Substitutions in a Minibinder Designed Against Ribosomal Protein eL30

The target is eL30, a protein of the large subunit of the eukaryotic ribosome, and the binder is a helical miniprotein of 72 residues.

Target sequence: MVATKKTKKSLESINSRLQLVMKSGKYVLGYKQTLKMIRHGKVKLVILANNCPALRKSEVEYYAMLAKTGVHHYSGNNIELGTACGKYYRVCTLAIIDPGDSDIIRNMPEQTGEK

Starting binder sequence: GDEEEEESAEGILEFIRDIIPYLKIAIKRGDKEKIRKYTNYALRAIERARKNGIYDSFLEYALEFLLVVLNQ

In silico complex, binder last:
Amino acid sequence: MVATKKTKKSLESINSRLQLVMKSGKYVLGYKQTLKMIRHGKVKLVILANNCPALRKSEVEYYAMLAKTGVHHYSGNNIELGTACGKYYRVCTLAIIDPGDSDIIRNMPEQTGEK
Amino acid sequence: GDEEEEESAEGILEFIRDIIPYLKIAIKRGDKEKIRKYTNYALRAIERARKNGIYDSFLEYALEFLLVVLNQ
Repeated sequence: MVATKKTKKSLESINSRLQLVMKSGKYVLGYKQTLKMIRHGKVKLVILANNCPALRKSEVEYYAMLAKTGVHHYSGNNIELGTACGKYYRVCTLAIIDPGDSDIIRNMPEQTGEK
Repeated sequence: GDEEEEESAEGILEFIRDIIPYLKIAIKRGDKEKIRKYTNYALRAIERARKNGIYDSFLEYALEFLLVVLNQ
């Protein structure tokens, strides 16, 4: 019965899992590369920053739905997501192709209270 | 303003530039957690830029601003 901690620490725990993907997994960063990989059927999970433009967000969600790829709406902005990826540039959209050692896919069905 | 796929001089400088407004808002609101967070992000990016040999007067402005913030 320890599920109650998830809401308070979701951003921090996803950041740690994401860093492990960056170290041990395979991914692409950016809107165009994310859509390309979704269409090729190679994406296990898509992550969108909270300030992703609405039109871009809708398009990614649509293609992810067609490919049956999960989408996580990251609670931070593109600065925070870029930093979580270990980068010194903004990241609005990223696609995880291989989580490597990370359990990010297994622990990602949650979004901030959405059904 | 699109996100960069690879680290570049323009990408790092834009990253730092975009942090400054968020930091200014956090200071106005008195949000100590966000002030520390964004200051740390900017300082790390400035250090990275310098290690990559990026020389830009904006970096000097940003560092001076961050040092003032840290002394508050």

The site on the target combines helical residues, including Arg56, Ile79, Glu80 and Thr83, with loop residues such as Gly30, Asn77 and the stretch from Lys87 to Cys92. The starting binder meets it with an N-terminal loop and its first two helices. All structures and binding effects described here are computed by a model rather than measured. Each design is compared with the parent sequence, meaning the best sequence obtained up to that point.

1. With Y22A, predicted binding falls sharply. In the parent sequence, Tyr22 on the binder's first helix lies against Asn77 and Ile79 of the target. With alanine there, the model finds no reliable placement for the binder, so new contacts cannot be described. A methyl group probably cannot replace the broad ring that covers the nonpolar side chain of Ile79. Tyr22 is retained.

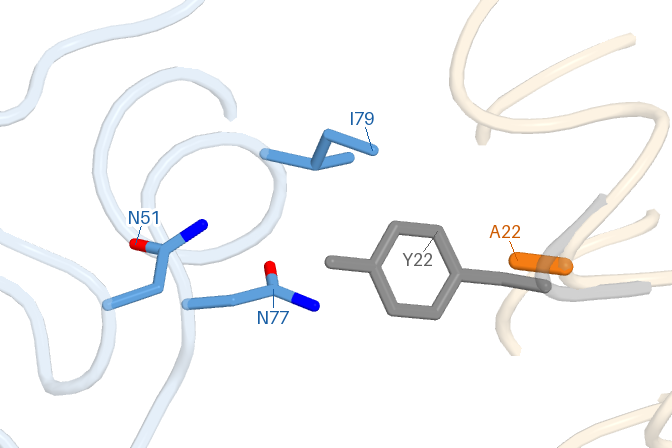
Y22A laid onto the parent pose near target Asn51, Asn77 and Ile79, with the old side chain gray, the new one orange and the target's residues blue. In every panel, a dashed line is a polar contact in that particular model; a bond that most other predictions lack is treated as absent in the text.

2. Against the target, the E7I variant is predicted to perform worse than the parent sequence. Glu7, in the binder's N-terminal loop, rests against the target's Tyr89, whereas the isoleucine variant cannot be positioned with confidence. Glutamate can lay its methylene groups against a ring while leaving its charge in water, and a shorter, branched side chain may fit that arrangement poorly. The substitution is discarded.

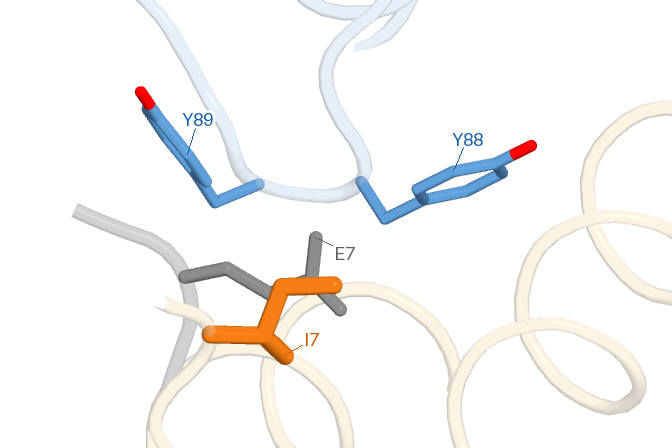
E7I laid onto the parent pose, with target Tyr88 and Tyr89.

3. The E4R substitution boosts predicted affinity for the target. Glu4, also in the binder's loop, packs against the target's Tyr89, but the arginine only grazes that ring. Elsewhere, binder Tyr41 gains contact with target Ile79. The local contacts do not explain the gain, although breaking up a run of glutamates might help the loop settle. This design becomes the parent sequence.

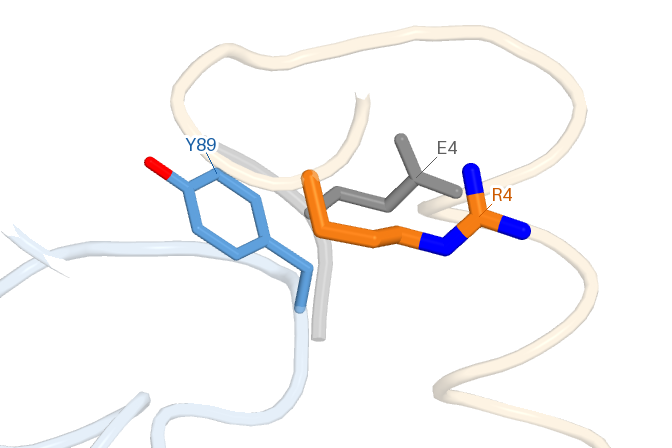
The E4R substitution beside target Tyr89.

4. The main point about E33K is that it leaves the modelled interaction with the target about the same. Glu33, on the binder's second helix, forms a salt bridge with target Lys8, and the lysine replacing it has no persistent partner. Binder Tyr38 meanwhile gains a hydrogen bond to target Glu80. The salt bridge appears either to contribute little or to be offset by that bond. The parent sequence is unchanged.

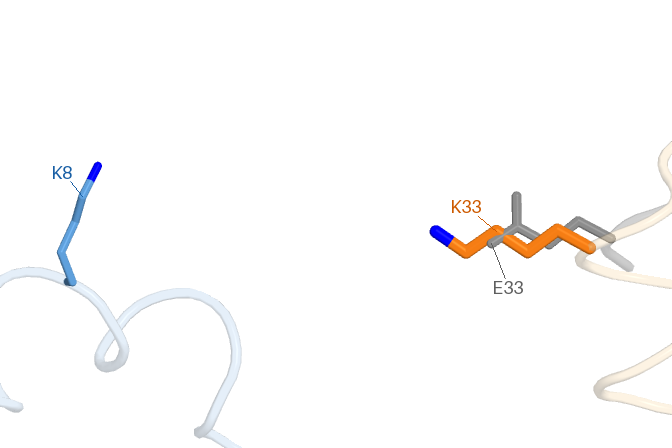
The E33K substitution, with target Lys8.

5. With R48Y, predicted binding rises sharply. Position 48 of the binder's second helix contacts the target's Tyr88 both as arginine and as tyrosine. A rigid aromatic ring plausibly makes a better partner than a flexible, charged chain, especially beside a target loop that already carries Lys87 and Arg90. The binder's N-terminal loop also rearranges its contacts: Gly1 forms a backbone hydrogen bond to target Arg90, Asp2 touches Pro53 and makes a backbone bond to Asn78, and Glu5 gives up its backbone bond to Tyr89. The gain may therefore be partly indirect. R48Y is carried forward with E4R.

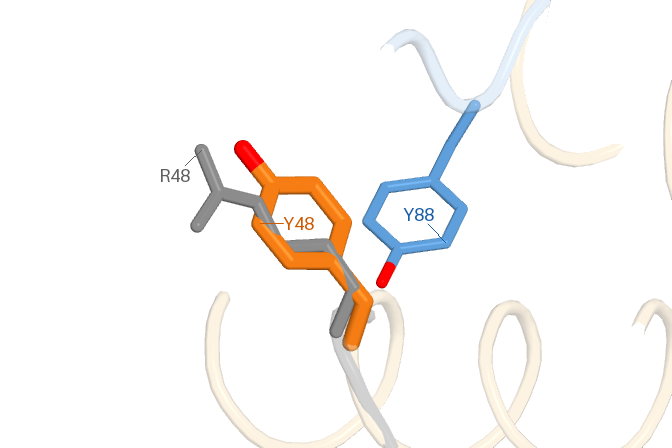
The R48Y substitution beside target Tyr88.

6. The G1K variant is expected to perform on par with the parent sequence. The binder's first residue makes the same hydrogen bond to target Arg90 whether it is glycine or lysine. Because that bond uses the binder's backbone, it need not depend on the side chain, and the lysine finds no additional partner. The substitution is not kept.

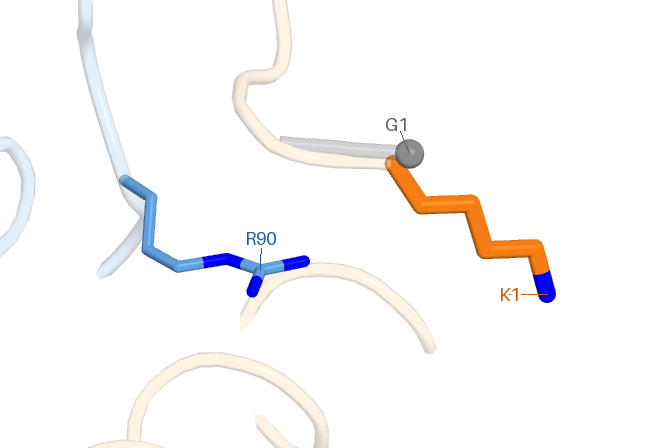
The G1K substitution beside target Arg90.

7. The I19F substitution largely spares predicted affinity. Both isoleucine and phenylalanine at this position of the binder's first helix pack against target Ile79, but the pose shifts with the larger residue. Binder Glu5 now lies against target Arg90 and Cys92 and bonds to the Cys92 backbone, while Gly1 loses its bond to Arg90 and Asp2 leaves Pro53 and Asn78. Either hydrophobic side chain seems adequate, with no net return on the added bulk. Ile19 remains.

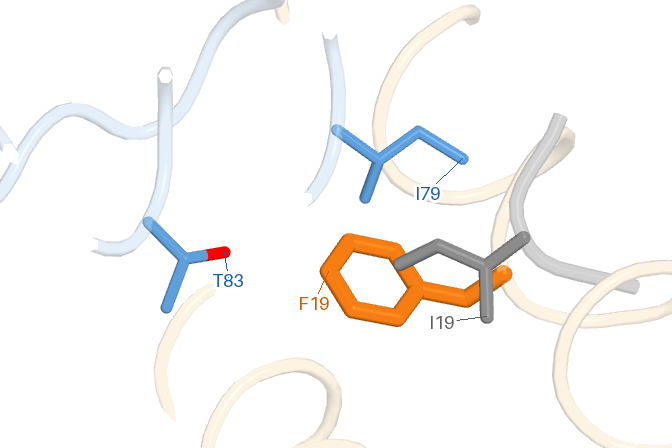
The I19F substitution, with target Ile79 and Thr83.

8. E5D weakens the computed interaction with the target. In the current parent sequence, Glu5 of the binder's loop lies against target Leu29 and Gly30. Aspartate, shorter by one methylene group, instead only brushes Tyr89 and Arg90. The contacts of binder Gly1 and Asp2 with Arg90, Pro53 and Asn78 also disappear, although I19F loses these without a clear penalty. Since the charge is preserved, the reach of glutamate is the likelier requirement, and Glu5 is retained.

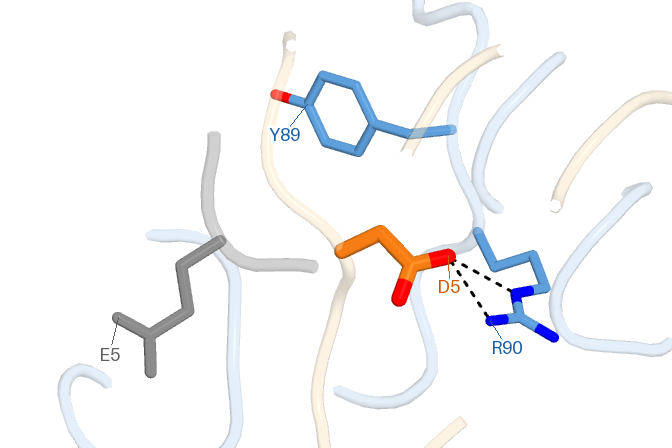
E5D with the parent binder laid onto the new pose, near target Tyr89 and Arg90.

9. With F15Y, predicted binding goes up. Phe15, on the binder's first helix, sits among the target's Ile79, Tyr88, Tyr89 and Arg90. Tyrosine preserves this packing and adds a hydrogen bond to Thr83, which suggests that the largely nonpolar site offers a polar partner just where the hydroxyl lands. In the binder's loop, Glu5 gains a hydrogen bond to target Gln33, while Gly1 loses its bond to Arg90 and Asp2 its contacts with Pro53 and Cys92. The parent sequence now carries E4R+F15Y+R48Y.

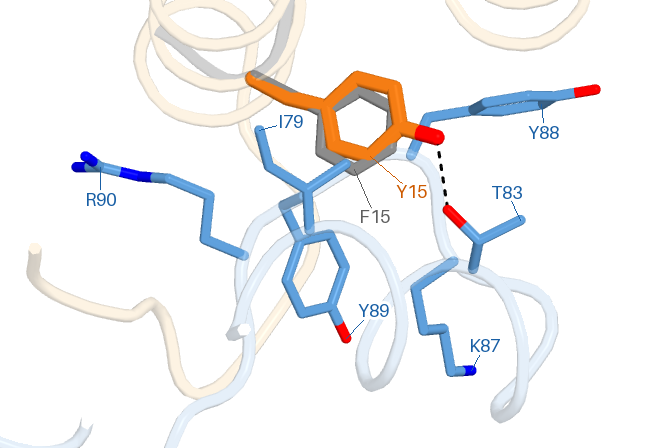
The F15Y substitution among target Ile79, Thr83, Tyr88, Tyr89 and Arg90.

10. The E3K variant is predicted to bind less well than the parent sequence. Glu3 of the binder's loop is closely engaged with the target: it packs against Gly30, Val91 and Cys92, hydrogen-bonds to the backbone of Tyr31, Cys92 and Thr93, and forms a salt bridge with Arg56. Lysine maintains none of these. Its neighbours suffer too, as Asp2 loses target Arg56 and Asn78 and Arg4 loses its packing on Tyr89, although Glu5 picks up Cys92. Backbone amides and a nearby arginine suit a carboxylate, so a positive side chain is probably excluded from this spot. The substitution is discarded.

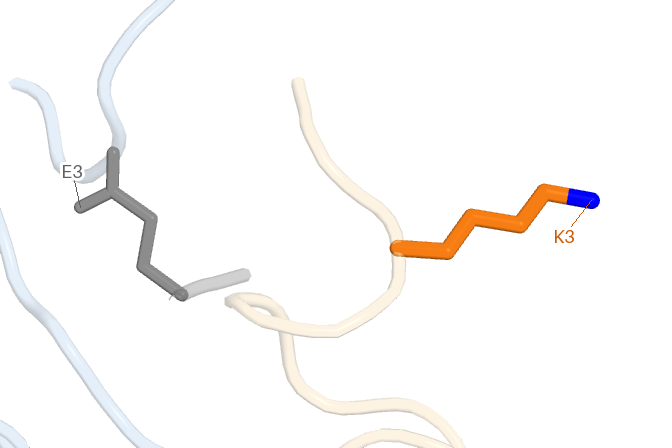
E3K with the parent binder laid onto the new pose, where no target residue is close enough to be drawn.

11. The Y41F substitution has little effect on predicted affinity. On the binder's second helix, phenylalanine covers target Ile79 and Thr83 just as tyrosine does, implying that the hydroxyl is dispensable here. Binder Tyr38 loses its hydrogen bond to target Glu80, while Gly1 regains its bond to Arg90 and Asp2 its contact with Cys92. The parent sequence keeps Tyr41.

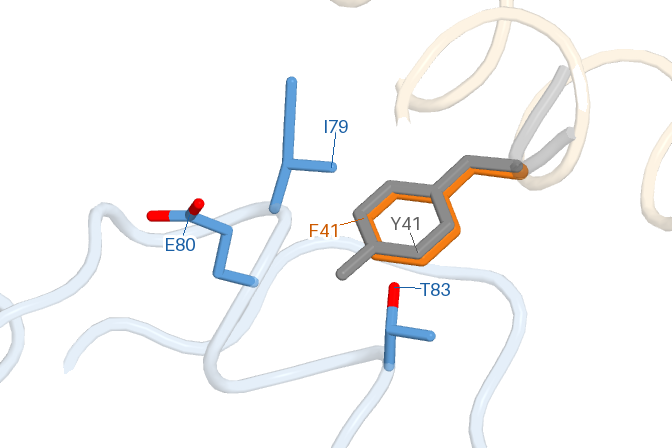
The Y41F substitution, with target Ile79, Glu80 and Thr83.

12. E60D leaves the modelled interaction essentially as it is. Position 60 lies on the binder's third helix, and neither acid makes lasting contact with the target, so a neutral result is unsurprising. Binder Gly1 gains its bond to target Arg90 and Glu5 loses its bond to Gln33. That these contacts vary with so conservative a change, away from the interface, suggests that they are marginal. The substitution is not adopted.

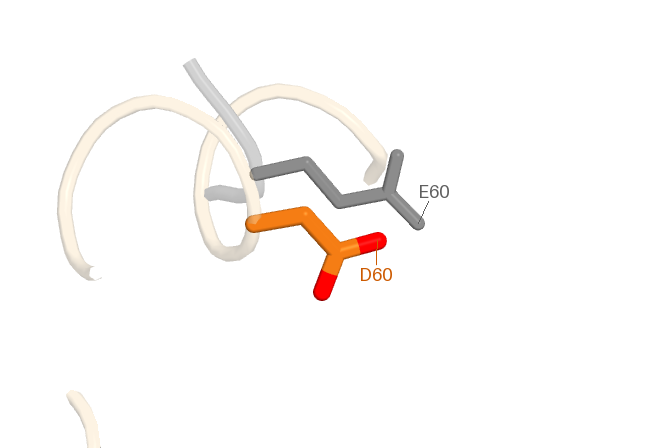
The E60D substitution, with no target residue close enough to be drawn.

13. With D2E, predicted binding holds roughly steady. Asp2 of the binder's loop forms a salt bridge with target Arg56 and a backbone hydrogen bond to Asn78. Glutamate keeps only the backbone bond, and binder Glu5 again loses its bond to target Gln33. The salt bridge from position 2 thus appears secondary, perhaps because Glu3 also pairs with Arg56. Asp2 stays in place.

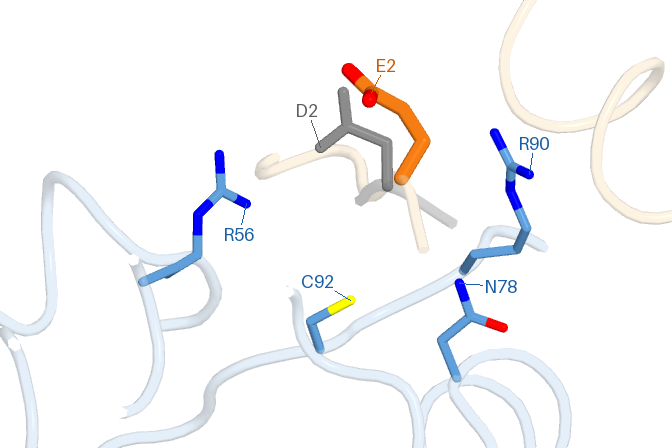
The D2E substitution, with target Arg56, Asn78, Arg90 and Cys92.

14. The Y15D variant is predicted to perform far worse than the parent sequence. The binder's Tyr15 packs among target Ile79, Tyr88, Tyr89 and Arg90 and bonds to Thr83, whereas aspartate yields no dependable model of the complex. A small, charged residue would leave this space unfilled and bring a carboxylate against nonpolar surfaces. Taken with F15Y, this suggests that a polar group helps here when an aromatic ring carries it. Tyr15 is retained.

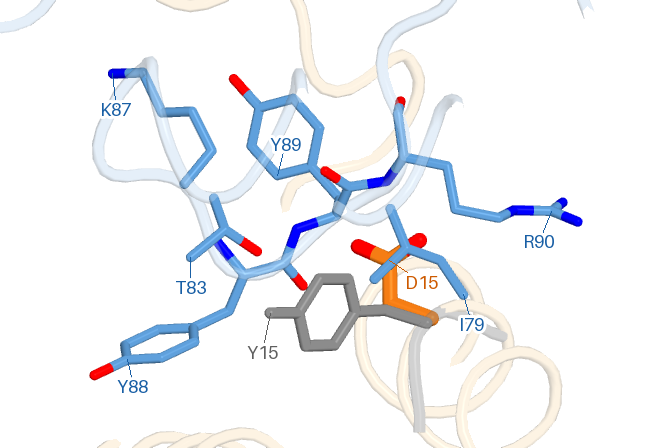
Y15D laid onto the parent pose, among target Ile79, Thr83, Tyr88, Tyr89 and Arg90.

15. The Y41N substitution severely compromises predicted affinity. Asparagine on the binder's second helix still touches target Thr83 but no longer reaches Ile79. Binder Lys34 gains a salt bridge with target Glu80, and Tyr38 packs against the same residue, while Asp2 loses Arg56 and Asn78 and Glu3 loses Val91. Since phenylalanine is tolerated at position 41, the loss most likely reflects the missing ring, for which the new contacts do not compensate. The substitution is discarded.

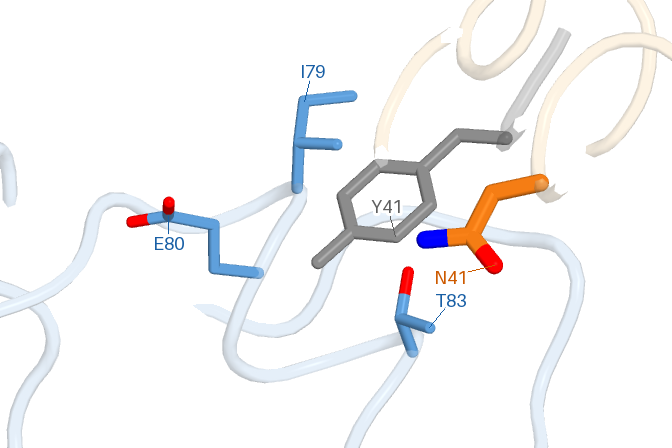
The Y41N substitution, with target Ile79, Glu80 and Thr83.

16. E3D makes little difference to the computed interaction. Like glutamate, aspartate in the binder's loop packs against target Gly30 and Cys92, bonds to the backbone of Tyr31, Cys92 and Thr93, and pairs with Arg56. It gives up only the contact with Val91, and binder Gly1 regains its bond to target Arg90. Set beside E3K, this indicates that position 3 depends on the carboxylate more than on chain length, in contrast to position 5. The parent sequence is unchanged.

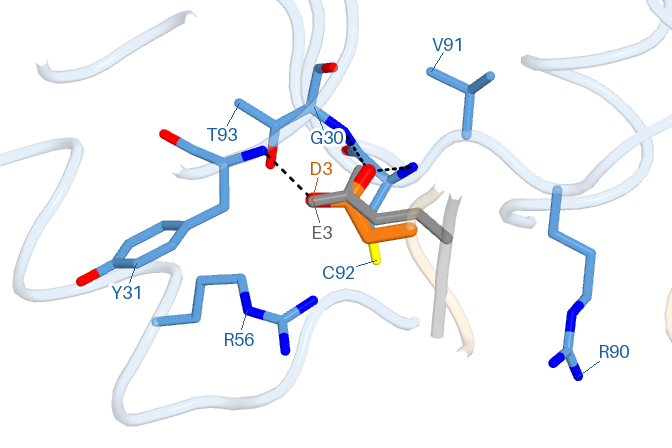
The E3D substitution, with target Gly30, Tyr31, Arg56, Val91, Cys92 and Thr93.

17. With K37H, predicted binding stays about level. Lys37 on the binder's second helix forms a salt bridge with target Glu80, while the shorter, mostly uncharged histidine has no regular contact. Binder Gly1 bonds to target Arg90, and Asp2 touches Pro53 and Cys92. As with E33K, an ion pair is lost at no evident cost, possibly because water competes for such charges or because the other contacts offset it. Lys37 is retained.

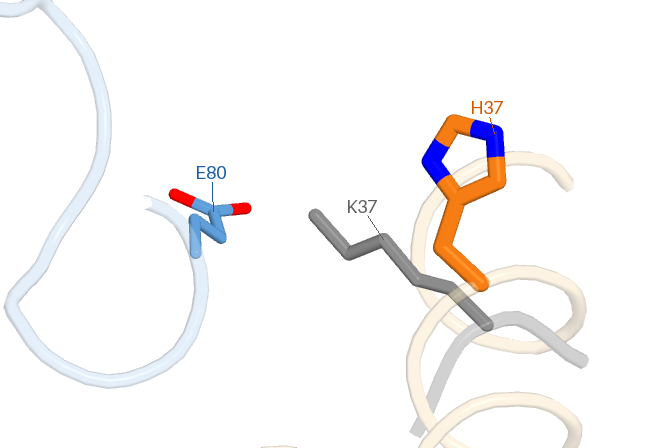
The K37H substitution, with target Glu80.

The best design overall is E4R+F15Y+R48Y, which has a confidently modelled interface and is predicted to bind far better than the starting binder.

Final binder sequence: GDEREEESAEGILEYIRDIIPYLKIAIKRGDKEKIRKYTNYALRAIEYARKNGIYDSFLEYALEFLLVVLNQ

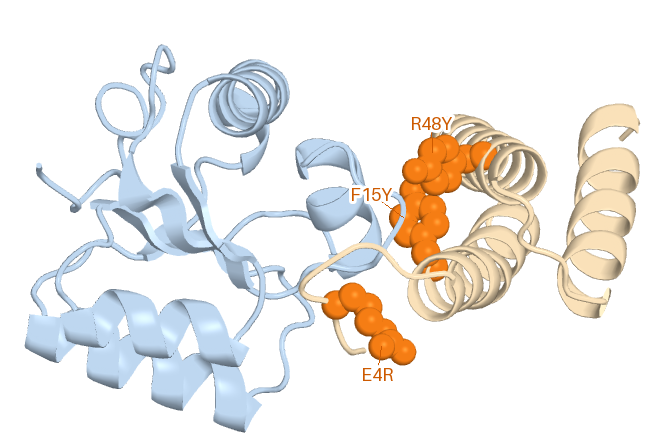
The whole final complex, with the target pale blue, the binder pale orange and the side chains that differ from the start as orange spheres.

The predictions favor a binder that surrounds the target's Ile79 and Tyr88 with aromatic rings. Binder position 15 does best with tyrosine, which packs against both and bonds to Thr83. Tyr22 covers Asn77 and Ile79, position 41 accepts tyrosine or phenylalanine over Ile79 and Thr83, and position 19 accepts isoleucine or phenylalanine. Tyrosine is strongly preferred to arginine at position 48, where it joins the binder's Ile12, Arg44 and Ala45 around target Tyr88.

In the binder's N-terminal loop, the predictions favor either acid at position 3, facing target Arg56 and the backbone of Tyr31, Cys92 and Thr93. They also favor arginine over glutamate at position 4, and glutamate at positions 5 and 7. The salt bridges from positions 2, 33 and 37 each appear expendable, while those from Glu14 and Asp18 to target Arg90 are untested. The changes to avoid are small residues in place of the rings at positions 15, 22 and 41, a positive charge at position 3, a shortened acid at position 5 and isoleucine at position 7.